# Reading a nanobody interface, change by change

The starting design is a nanobody that sits across a patch of helix, strand and loop on its target, with all three CDRs involved. The target is a ribosomal protein eL8/eL30/eS12/Gadd45 domain-containing protein from Gemmatimonadota, possibly a single domain of it. All structures and binding effects here come from computation, not from experiment.

Target sequence: MKKVLSLIGLGYRAGNVSIGVERVRDDLRAGRTYCVVVAEDASTRAHDKAVRLAIARGIPVIRGPSAQVLGAELGKPPVMVVGMRDRGLTDGILSLELEAVRR

Starting nanobody: QVQLVETGGGLVQPGGSLKLSCAASGSTFRLYMMGWYRQAPGKQRELVATMNNIGLEYSEDSVKGRFTISRDNAKNTVYLQMNSLKPEDTAVYYCNARPLPRWRVQYWGQGTQVTVSS

The two are predicted to dock like this:
Amino acid sequence: MKKVLSLIGLGYRAGNVSIGVERVRDDLRAGRTYCVVVAEDASTRAHDKAVRLAIARGIPVIRGPSAQVLGAELGKPPVMVVGMRDRGLTDGILSLELEAVRR
Amino acid sequence: QVQLVETGGGLVQPGGSLKLSCAASGSTFRLYMMGWYRQAPGKQRELVATMNNIGLEYSEDSVKGRFTISRDNAKNTVYLQMNSLKPEDTAVYYCNARPLPRWRVQYWGQGTQVTVSS
């Protein structure tokens, strides 16, 4: 999880992270999103509005840490959902998740 | 290369049930995002239900509460349990796989016909 958070932070500093439900939905609709990270304690609203759209568009969804931990990585209050707008960072995140599954 | 084979379609009366199966080839099935789509005559193919590699599932509103997607990683198989079937559920049902990390690549089965008619 720390390595995934680190990649999200890198993406944020590069301007390649959508933060929050409405921004993630906008970027999903525009075709700019490579994956969505959802906080483990994300609200029903976040799931219904952002995660549902991601799944409908075939965009991978990753279980993240709590909204508080996710927000802290971004220097923000608790964050329910983020979208990754960079292919390379997304490939890195997905590779880390695949390694965890194979163990 | 992923090969997908759907089974379990057929003719059923309204209110009936069917269970579709989709067997997938490959040793990395746990890494696939799996889905069921359907296409009625003269209509575009539409999403029915999906399940990703970490167990998050989604169903379209028109089938929510009636259809349940599940998977068995040991058998490389995804299922669609269809209950309370209606004539508007009549379509060819397709299995779809998107392997991680190259999830933009999609694989499709040949489809299985489901017909709901009196």
């Amino acid at each position: 999880m720390k390595k995934v958070l680190s990649l999200i932070g890198l993406g944020y500093r590069a301007g390649n992270v959508s933060i929050g439900v409405e921004r993630v939905r906008d970027d999903l609709r525009a075709g700019r999103t490579y994956c969505v990270v959802v906080a483990e304690d994300a609200s029903t609203r976040a799931h219904d509005k952002a995660v549902r759209l991601a799944i409908a568009r075939g965009i991978p969804v990753i279980r993240g840490p709590s909204a508080q931990v996710l927000g802290a990585e971004l220097g923000k209050p608790p964050v329910m959902v983020v979208g990754m707008r960079d292919r390379g960072l997304t490939d890195g995140i997905l590779s880390l998740e695949l390694e965890a599954v194979r163990r | 290369q992923v090969q997908l084979v759907e089974t379990g379609g057929g003719l059923v009366q309204p209110g009936g049930s069917l269970k579709l199966s989709c067997a997938a080839s490959g040793s990395t099935f746990r890494l696939y995002m799996m889905g069921w789509y359907r296409q009625a005559p003269g209509k575009q193919r539409e999403l029915v239900a999906t399940m990703n590699n970490i167990g998050l599932e989604y169903s379209e509103d028109s089938v929510k509460g009636r259809f349940t997607i599940s998977r068995d990683n040991a058998k490389n198989t995804v299922y669609l349990q269809m209950n309370s079937l209606k004539p508007e559920d009549t379509a060819v049902y397709y299995c779809n796989a998107r392997p991680l990390p190259r999830w933009r690549v999609q694989y499709w089965g040949q489809g299985t016909q489901v017909t709901v008619s009196s």

Residues are numbered sequentially along each chain, not by an antibody scheme. The binder's CDR1 reaches the target helix carrying L98 and V101. CDR2 lies along the target's V61 to R63 strand and against the helix carrying R52 and I55, while CDR3 covers the target's G58 to P60 loop, Y34 and L98. Each candidate is made from the parent, the best design so far, and compared with it.

## Candidate 1

What does E57->D in CDR2 do to binding?

Result: The change is predicted to be neutral, and the parent stays. Neither acid holds a steady contact with the target, so shortening the side chain has little to alter directly. Binder I54 loses touch with target I62, and binder Y58 with target R52, at no evident cost.

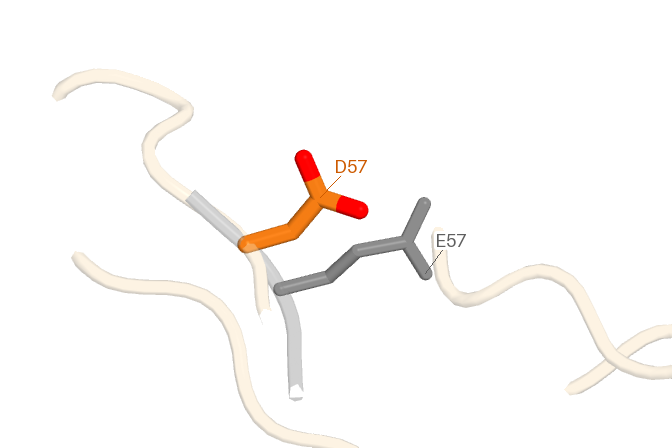
The binder's E57->D change, with the old side chain gray and the new one orange; target residues, blue in these close-ups, are too distant to appear here. Dashes in these pictures mark polar contacts in a single prediction; the text counts only contacts that most of the models share.

## Candidate 2

How do T50->F and N53->I, both in CDR2, fare together?

Result: Predicted binding is weaker, so neither is kept. In the parent, binder T50 rests against target I55 and binder N53 only grazes target V101. The candidate cannot be placed reliably on the target. A phenyl ring may be too bulky for the threonine's space, but the two changes cannot be separated.

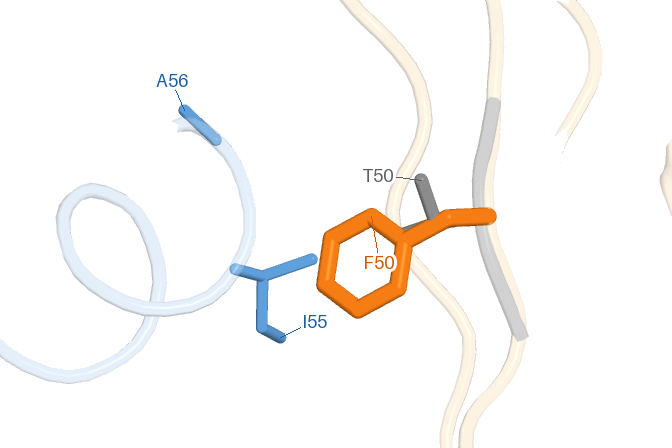
Binder T50->F beside target I55 and A56, with the candidate overlaid on the parent's pose.

## Candidate 3

What follows from T28->V in CDR1 with N53->E and L56->A in CDR2?

Result: The trio is expected to reduce affinity and is dropped. No dependable binding arrangement emerges. Binder T28 and N53 only brush target R102 and V101 in the parent, whereas binder L56 leans on target V61. Trimming that leucine removes hydrophobic surface, one plausible source of the loss.

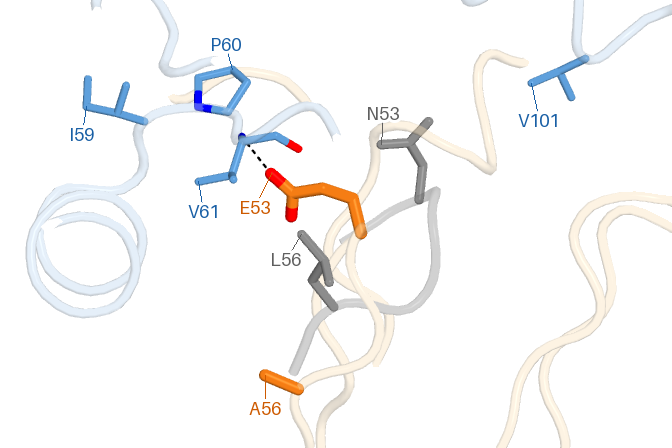
Binder N53->E and L56->A with target I59, P60, V61 and V101.

## Candidate 4

What happens with L56->M and Y58->Q in CDR2 plus W103->Y in CDR3?

Result: These changes are predicted to diminish binding, and the parent stands. Besides the leucine against target V61, they replace two aromatic residues: binder Y58, against target R52 and I55, and binder W103, spread over target Y34, G58, I59 and P60. The candidate's placement is uncertain, perhaps because smaller side chains cover these surfaces less well.

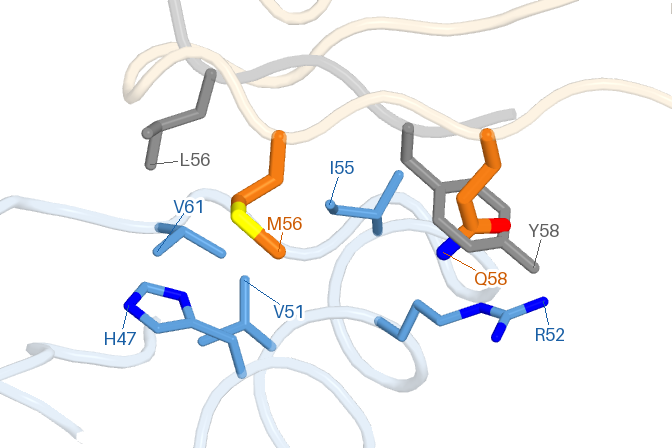
Binder Y58->Q and L56->M with target H47, V51, R52, I55 and V61.

## Candidate 5

What is the effect of L56->F alone?

Result: Predicted binding is about the same, so the parent is retained. The leucine touches target V61, while the phenylalanine reaches target H47, V51 and I55 instead. Binder I54 also loses contact with target I62. The site evidently has room for a ring, but here the new contacts seem only to replace the old.

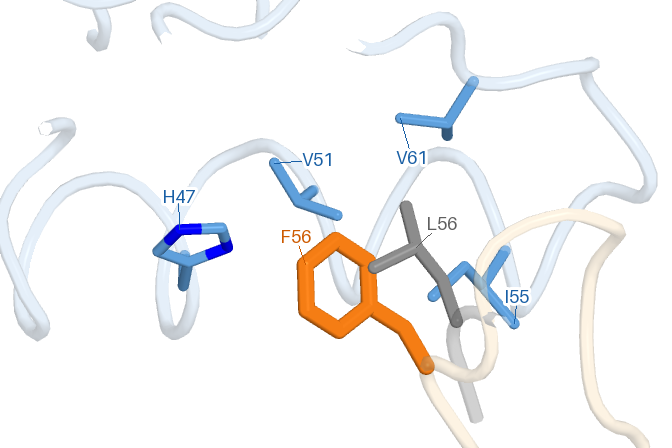
Binder L56->F among target H47, V51, I55 and V61.

## Candidate 6

How does the binder respond to R30->S, I54->L and R102->G, one in each CDR?

Result: The combination is predicted to be deleterious and is discarded. In the parent, binder R30 lies against target V101, and binder I54 meets target I62 and R63, with a backbone hydrogen bond to the latter. Binder R102 has no steady partner, though glycine there could loosen CDR3. Without a trustworthy model of the complex, the cause remains open.

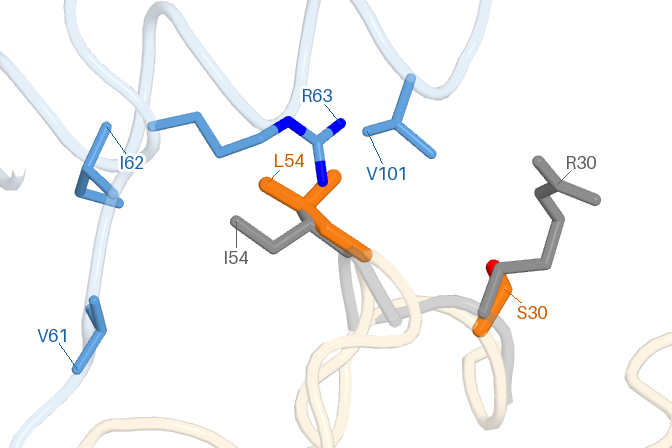
Binder I54->L and R30->S with target V61, I62, R63 and V101, the candidate overlaid on the parent's pose.

## Candidate 7

What comes of pairing L56->A with Y58->R in CDR2?

Result: Affinity is expected to fall, and the pair is set aside. The candidate finds no well-defined position. Alanine offers target V61 less surface than leucine, and arginine replaces a ring lying against target R52 and I55, possibly bringing two positive charges together. Either could contribute.

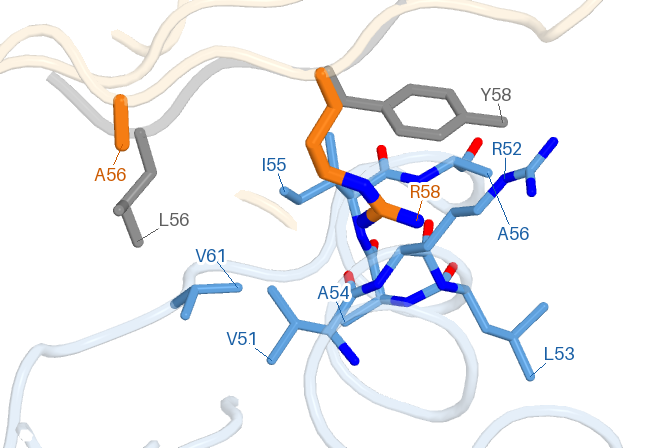
Binder Y58->R and L56->A with target V51 through A56 and V61, the candidate overlaid on the parent's pose.

## Candidate 8

What does T28->D in CDR1 do on its own?

Result: It is predicted to boost binding, and this candidate becomes the parent. Threonine hardly reaches target R102, but aspartate forms a salt bridge with it. Binder Y58 also gains contact with target A56, and binder P101 with target L94. The gain belongs to this one change, most likely through charge pairing at the edge of the interface.

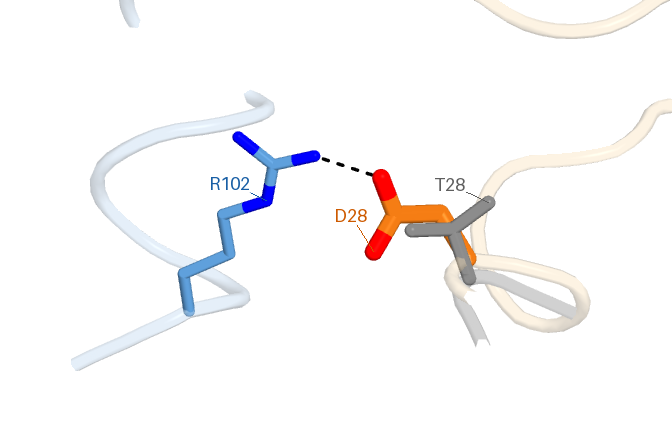
Binder T28->D beside target R102.

## Candidate 9

How do M33->Q in CDR1 and P99->D in CDR3 perform?

Result: Predicted binding is much weaker, and neither change is adopted. Binder M33 rests on target P60 in the parent, while binder P99 makes no lasting contact. The candidate has no reliable bound arrangement. Proline restricts the backbone, so replacing it could unsettle CDR3, but the lost methionine contact could also matter.

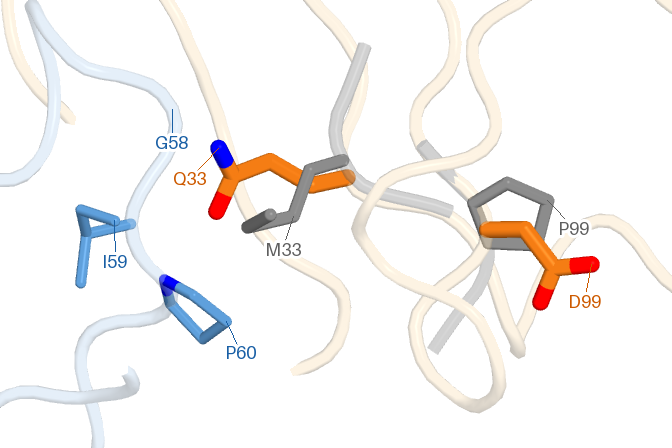
Binder M33->Q and P99->D with target G58, I59 and P60.

## Candidate 10

What is the outcome of I54->L in CDR2 with P101->R in CDR3?

Result: The pair is predicted to be neutral, leaving the parent in place. Binder R101 keeps the proline's contact with target L98, gives up L94 and adds a hydrogen bond to target S95. Binder L54 only skims target V61, R63, E97 and V101, where isoleucine sat against R63. Binder D28 loses its salt bridge and binder R104 its contact with target Y34, so gains and losses may cancel.

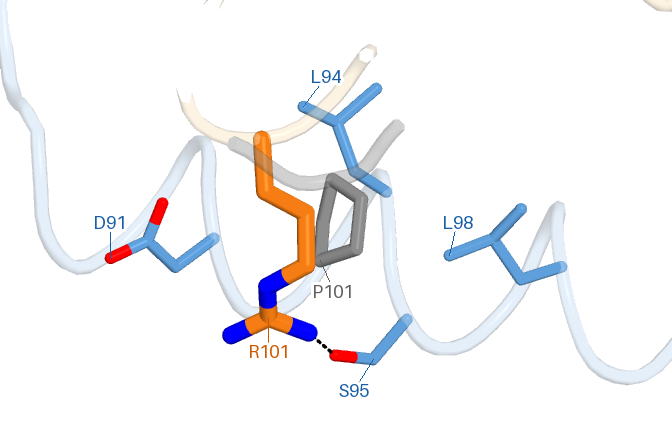
Binder P101->R with target D91, L94, S95 and L98.

## Candidate 11

What happens when M33->Q, L56->F and P101->R are combined?

Result: Together they are expected to enhance affinity greatly, and all three enter the new parent. Binder Q33 trades the methionine's contact with target P60 for a hydrogen bond to the backbone of target I55. Binder F56 keeps target V61 and adds V38, H47, V51 and I55, filling a largely hydrophobic patch. Binder R101 again hydrogen-bonds to target S95 and touches L98, while binder R104 leaves target Y34.

No single change can claim the gain, and L56->F alone was neutral in an earlier parent. Since glutamine is accommodated here, P99->D becomes the likelier problem in candidate 9.

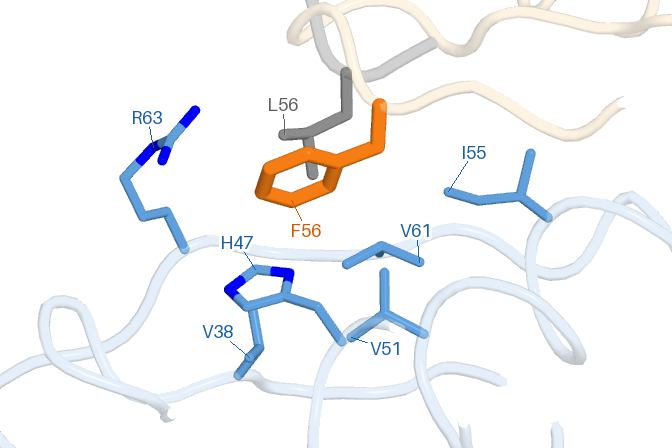
Binder L56->F with target V38, H47, V51, I55, V61 and R63.

## Candidate 12

What do L31->Y in CDR1 and N52->Y and I54->A in CDR2 bring?

Result: They are predicted to diminish binding sharply and are not kept. Binder Y31 extends from target L98 to V101 and R102. Binder Y52 hydrogen-bonds to target H47 and meets V51 and V61, where asparagine only brushed I55 and V61. Binder A54, however, loses the backbone hydrogen bond and most of the contact with target R63.

The whole binder shifts. Its K64 gains a salt bridge to target D48, but its Q33 loses the hydrogen bond, and its L47 and F56 part from target A56 and V51. The tyrosines may win their contacts by displacing better ones.

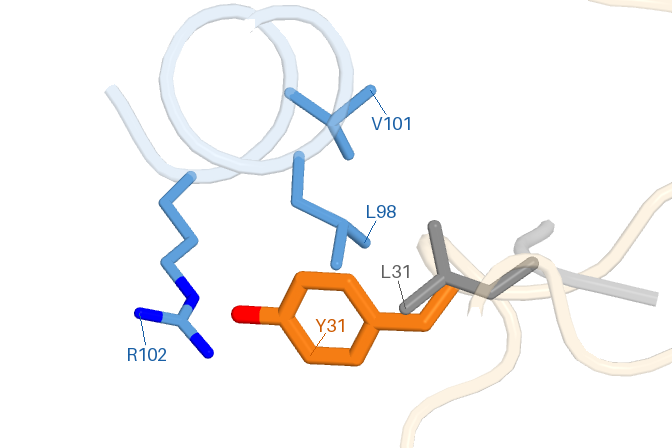
Binder L31->Y with target L98, V101 and R102.

## Candidate 13

How does a candidate with L31->T, T50->D and R98->L, one per CDR, compare?

Result: A large drop in affinity is predicted, so the parent remains. These three binder residues originally touch target L98, I55 and G58, respectively, and the candidate cannot be positioned with confidence. An aspartate against hydrophobic I55 would be costly to bury, though the other changes may share the blame.

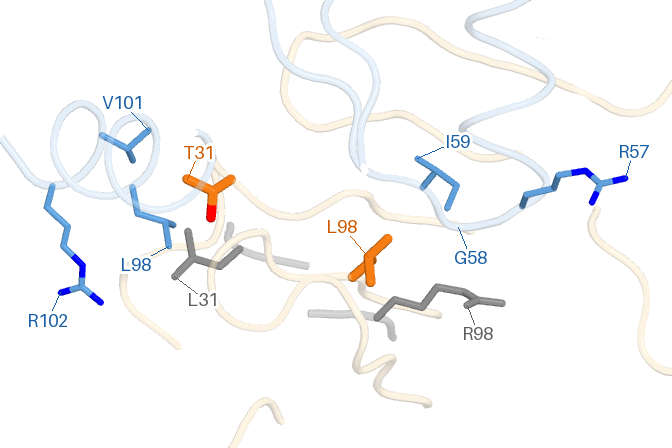
Binder L31->T and R98->L with target R57, G58, I59, L98, V101 and R102.

## Candidate 14

What follows from I54->W in CDR2 with R101->L and W103->Y in CDR3?

Result: The set is predicted to be strongly deleterious and is rejected. Binder W54 touches target I62, R63 and E97 but lacks the backbone hydrogen bond to R63. Binder L101 meets target L94 and L98 but cannot make the arginine's bond to S95. Binder Y103 keeps target P60 and hydrogen-bonds to R87, while losing G58 and I59.

Elsewhere, binder L31 reaches target R102 and binder N52 bonds to the target's V61 backbone. These gains apparently fall short, as binder Q33 loses its hydrogen bond and binder L47 and Y58 both leave target A56.

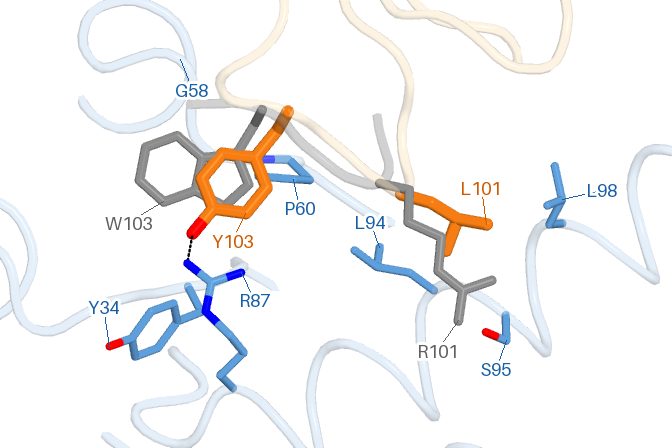
Binder W103->Y and R101->L with target Y34, G58, P60, R87, L94, S95 and L98.

## Candidate 15

What do the neighboring CDR2 changes N53->H and I54->L do?

Result: Predicted binding is much stronger, and both pass into the new parent. Binder N53 has no steady partner, but histidine hydrogen-bonds to target E97. Binder L54 gives up the backbone bond to target R63 and lies along V61, I62 and R63. Binder R30 and L100 gain contacts with target V101 and E97, while binder F56 loses V38.

I54->L brought no gain in candidates 6 and 10, which suggests that the histidine, or the pairing, matters. Neither change is tested alone.

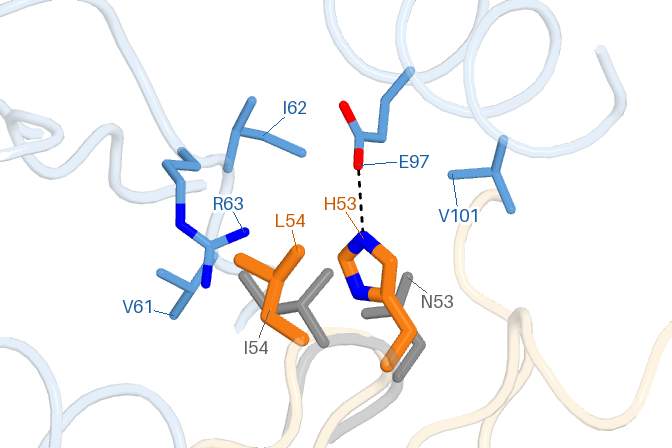
Binder I54->L and N53->H with target V61, I62, R63, E97 and V101.

## Candidate 16

What does F56->M in CDR2 do?

Result: Little change in affinity is expected, and the parent keeps its phenylalanine. Methionine retains target I55 and V61 but lets go of H47 and V51. As in candidate 5, the ring's extra reach seems to count for little by itself.

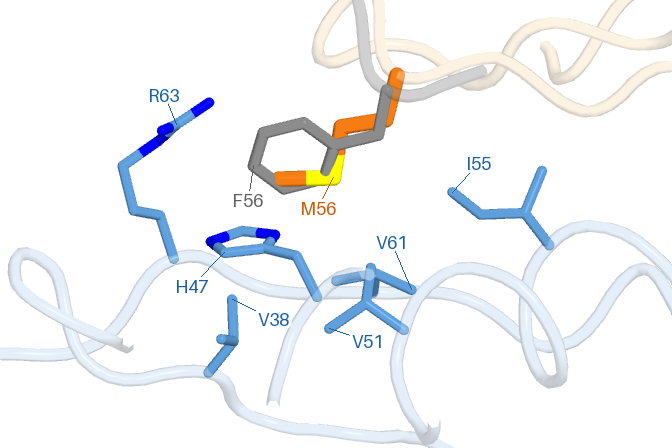
Binder F56->M with target V38, H47, V51, I55, V61 and R63.

## The resulting design

The best design overall is candidate 15, carrying T28->D, M33->Q, N53->H, I54->L, L56->F and P101->R. Its modelled interface is confident, and its predicted binding is far stronger than that of the start.

Final nanobody: QVQLVETGGGLVQPGGSLKLSCAASGSDFRLYQMGWYRQAPGKQRELVATMNHLGFEYSEDSVKGRFTISRDNAKNTVYLQMNSLKPEDTAVYYCNARPLRRWRVQYWGQGTQVTVSS

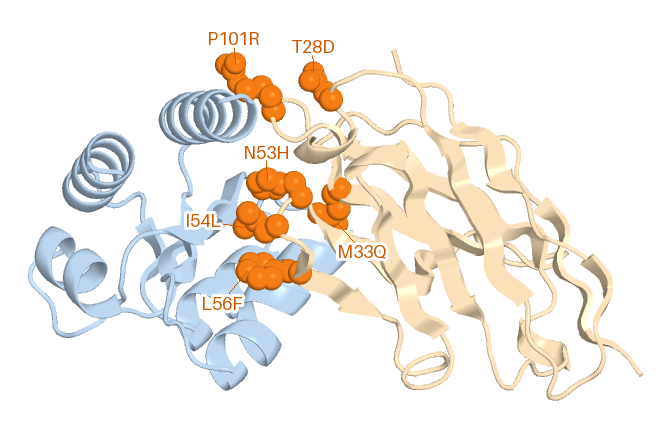
The whole final complex, with the target pale blue, the binder pale orange and side chains that differ from the start as orange spheres.

## What this target wants

The predictions favor a hydrophobic core supported by well-placed polar partners. Binder position 56 suits a sizeable nonpolar side chain near target I55 and V61, with leucine, phenylalanine and methionine all serving. Binder L54 follows the target's V61 to R63 strand, binder Y58 covers target R52 and A56, and binder L31 meets target L98 and V101. Binder W103 spans target Y34, I59 and P60.

The clearest single gain is an acid at binder position 28, facing target R102. Hydrogen-bond donors are favored in combination: binder Q33 to the target's I55 backbone, binder H53 to target E97 and binder R101 to target S95.

The predictions disfavor candidates with alanine at binder position 56, a ring or charge at 50, bulky tyrosines at 31 and 52, alanine or tryptophan at 54, or replacements for Y58, P99 or W103. Each warning comes from grouped changes and so is tentative. Added contacts offer no assurance of stronger predicted binding, especially when they shift the binder or cost it existing hydrogen bonds.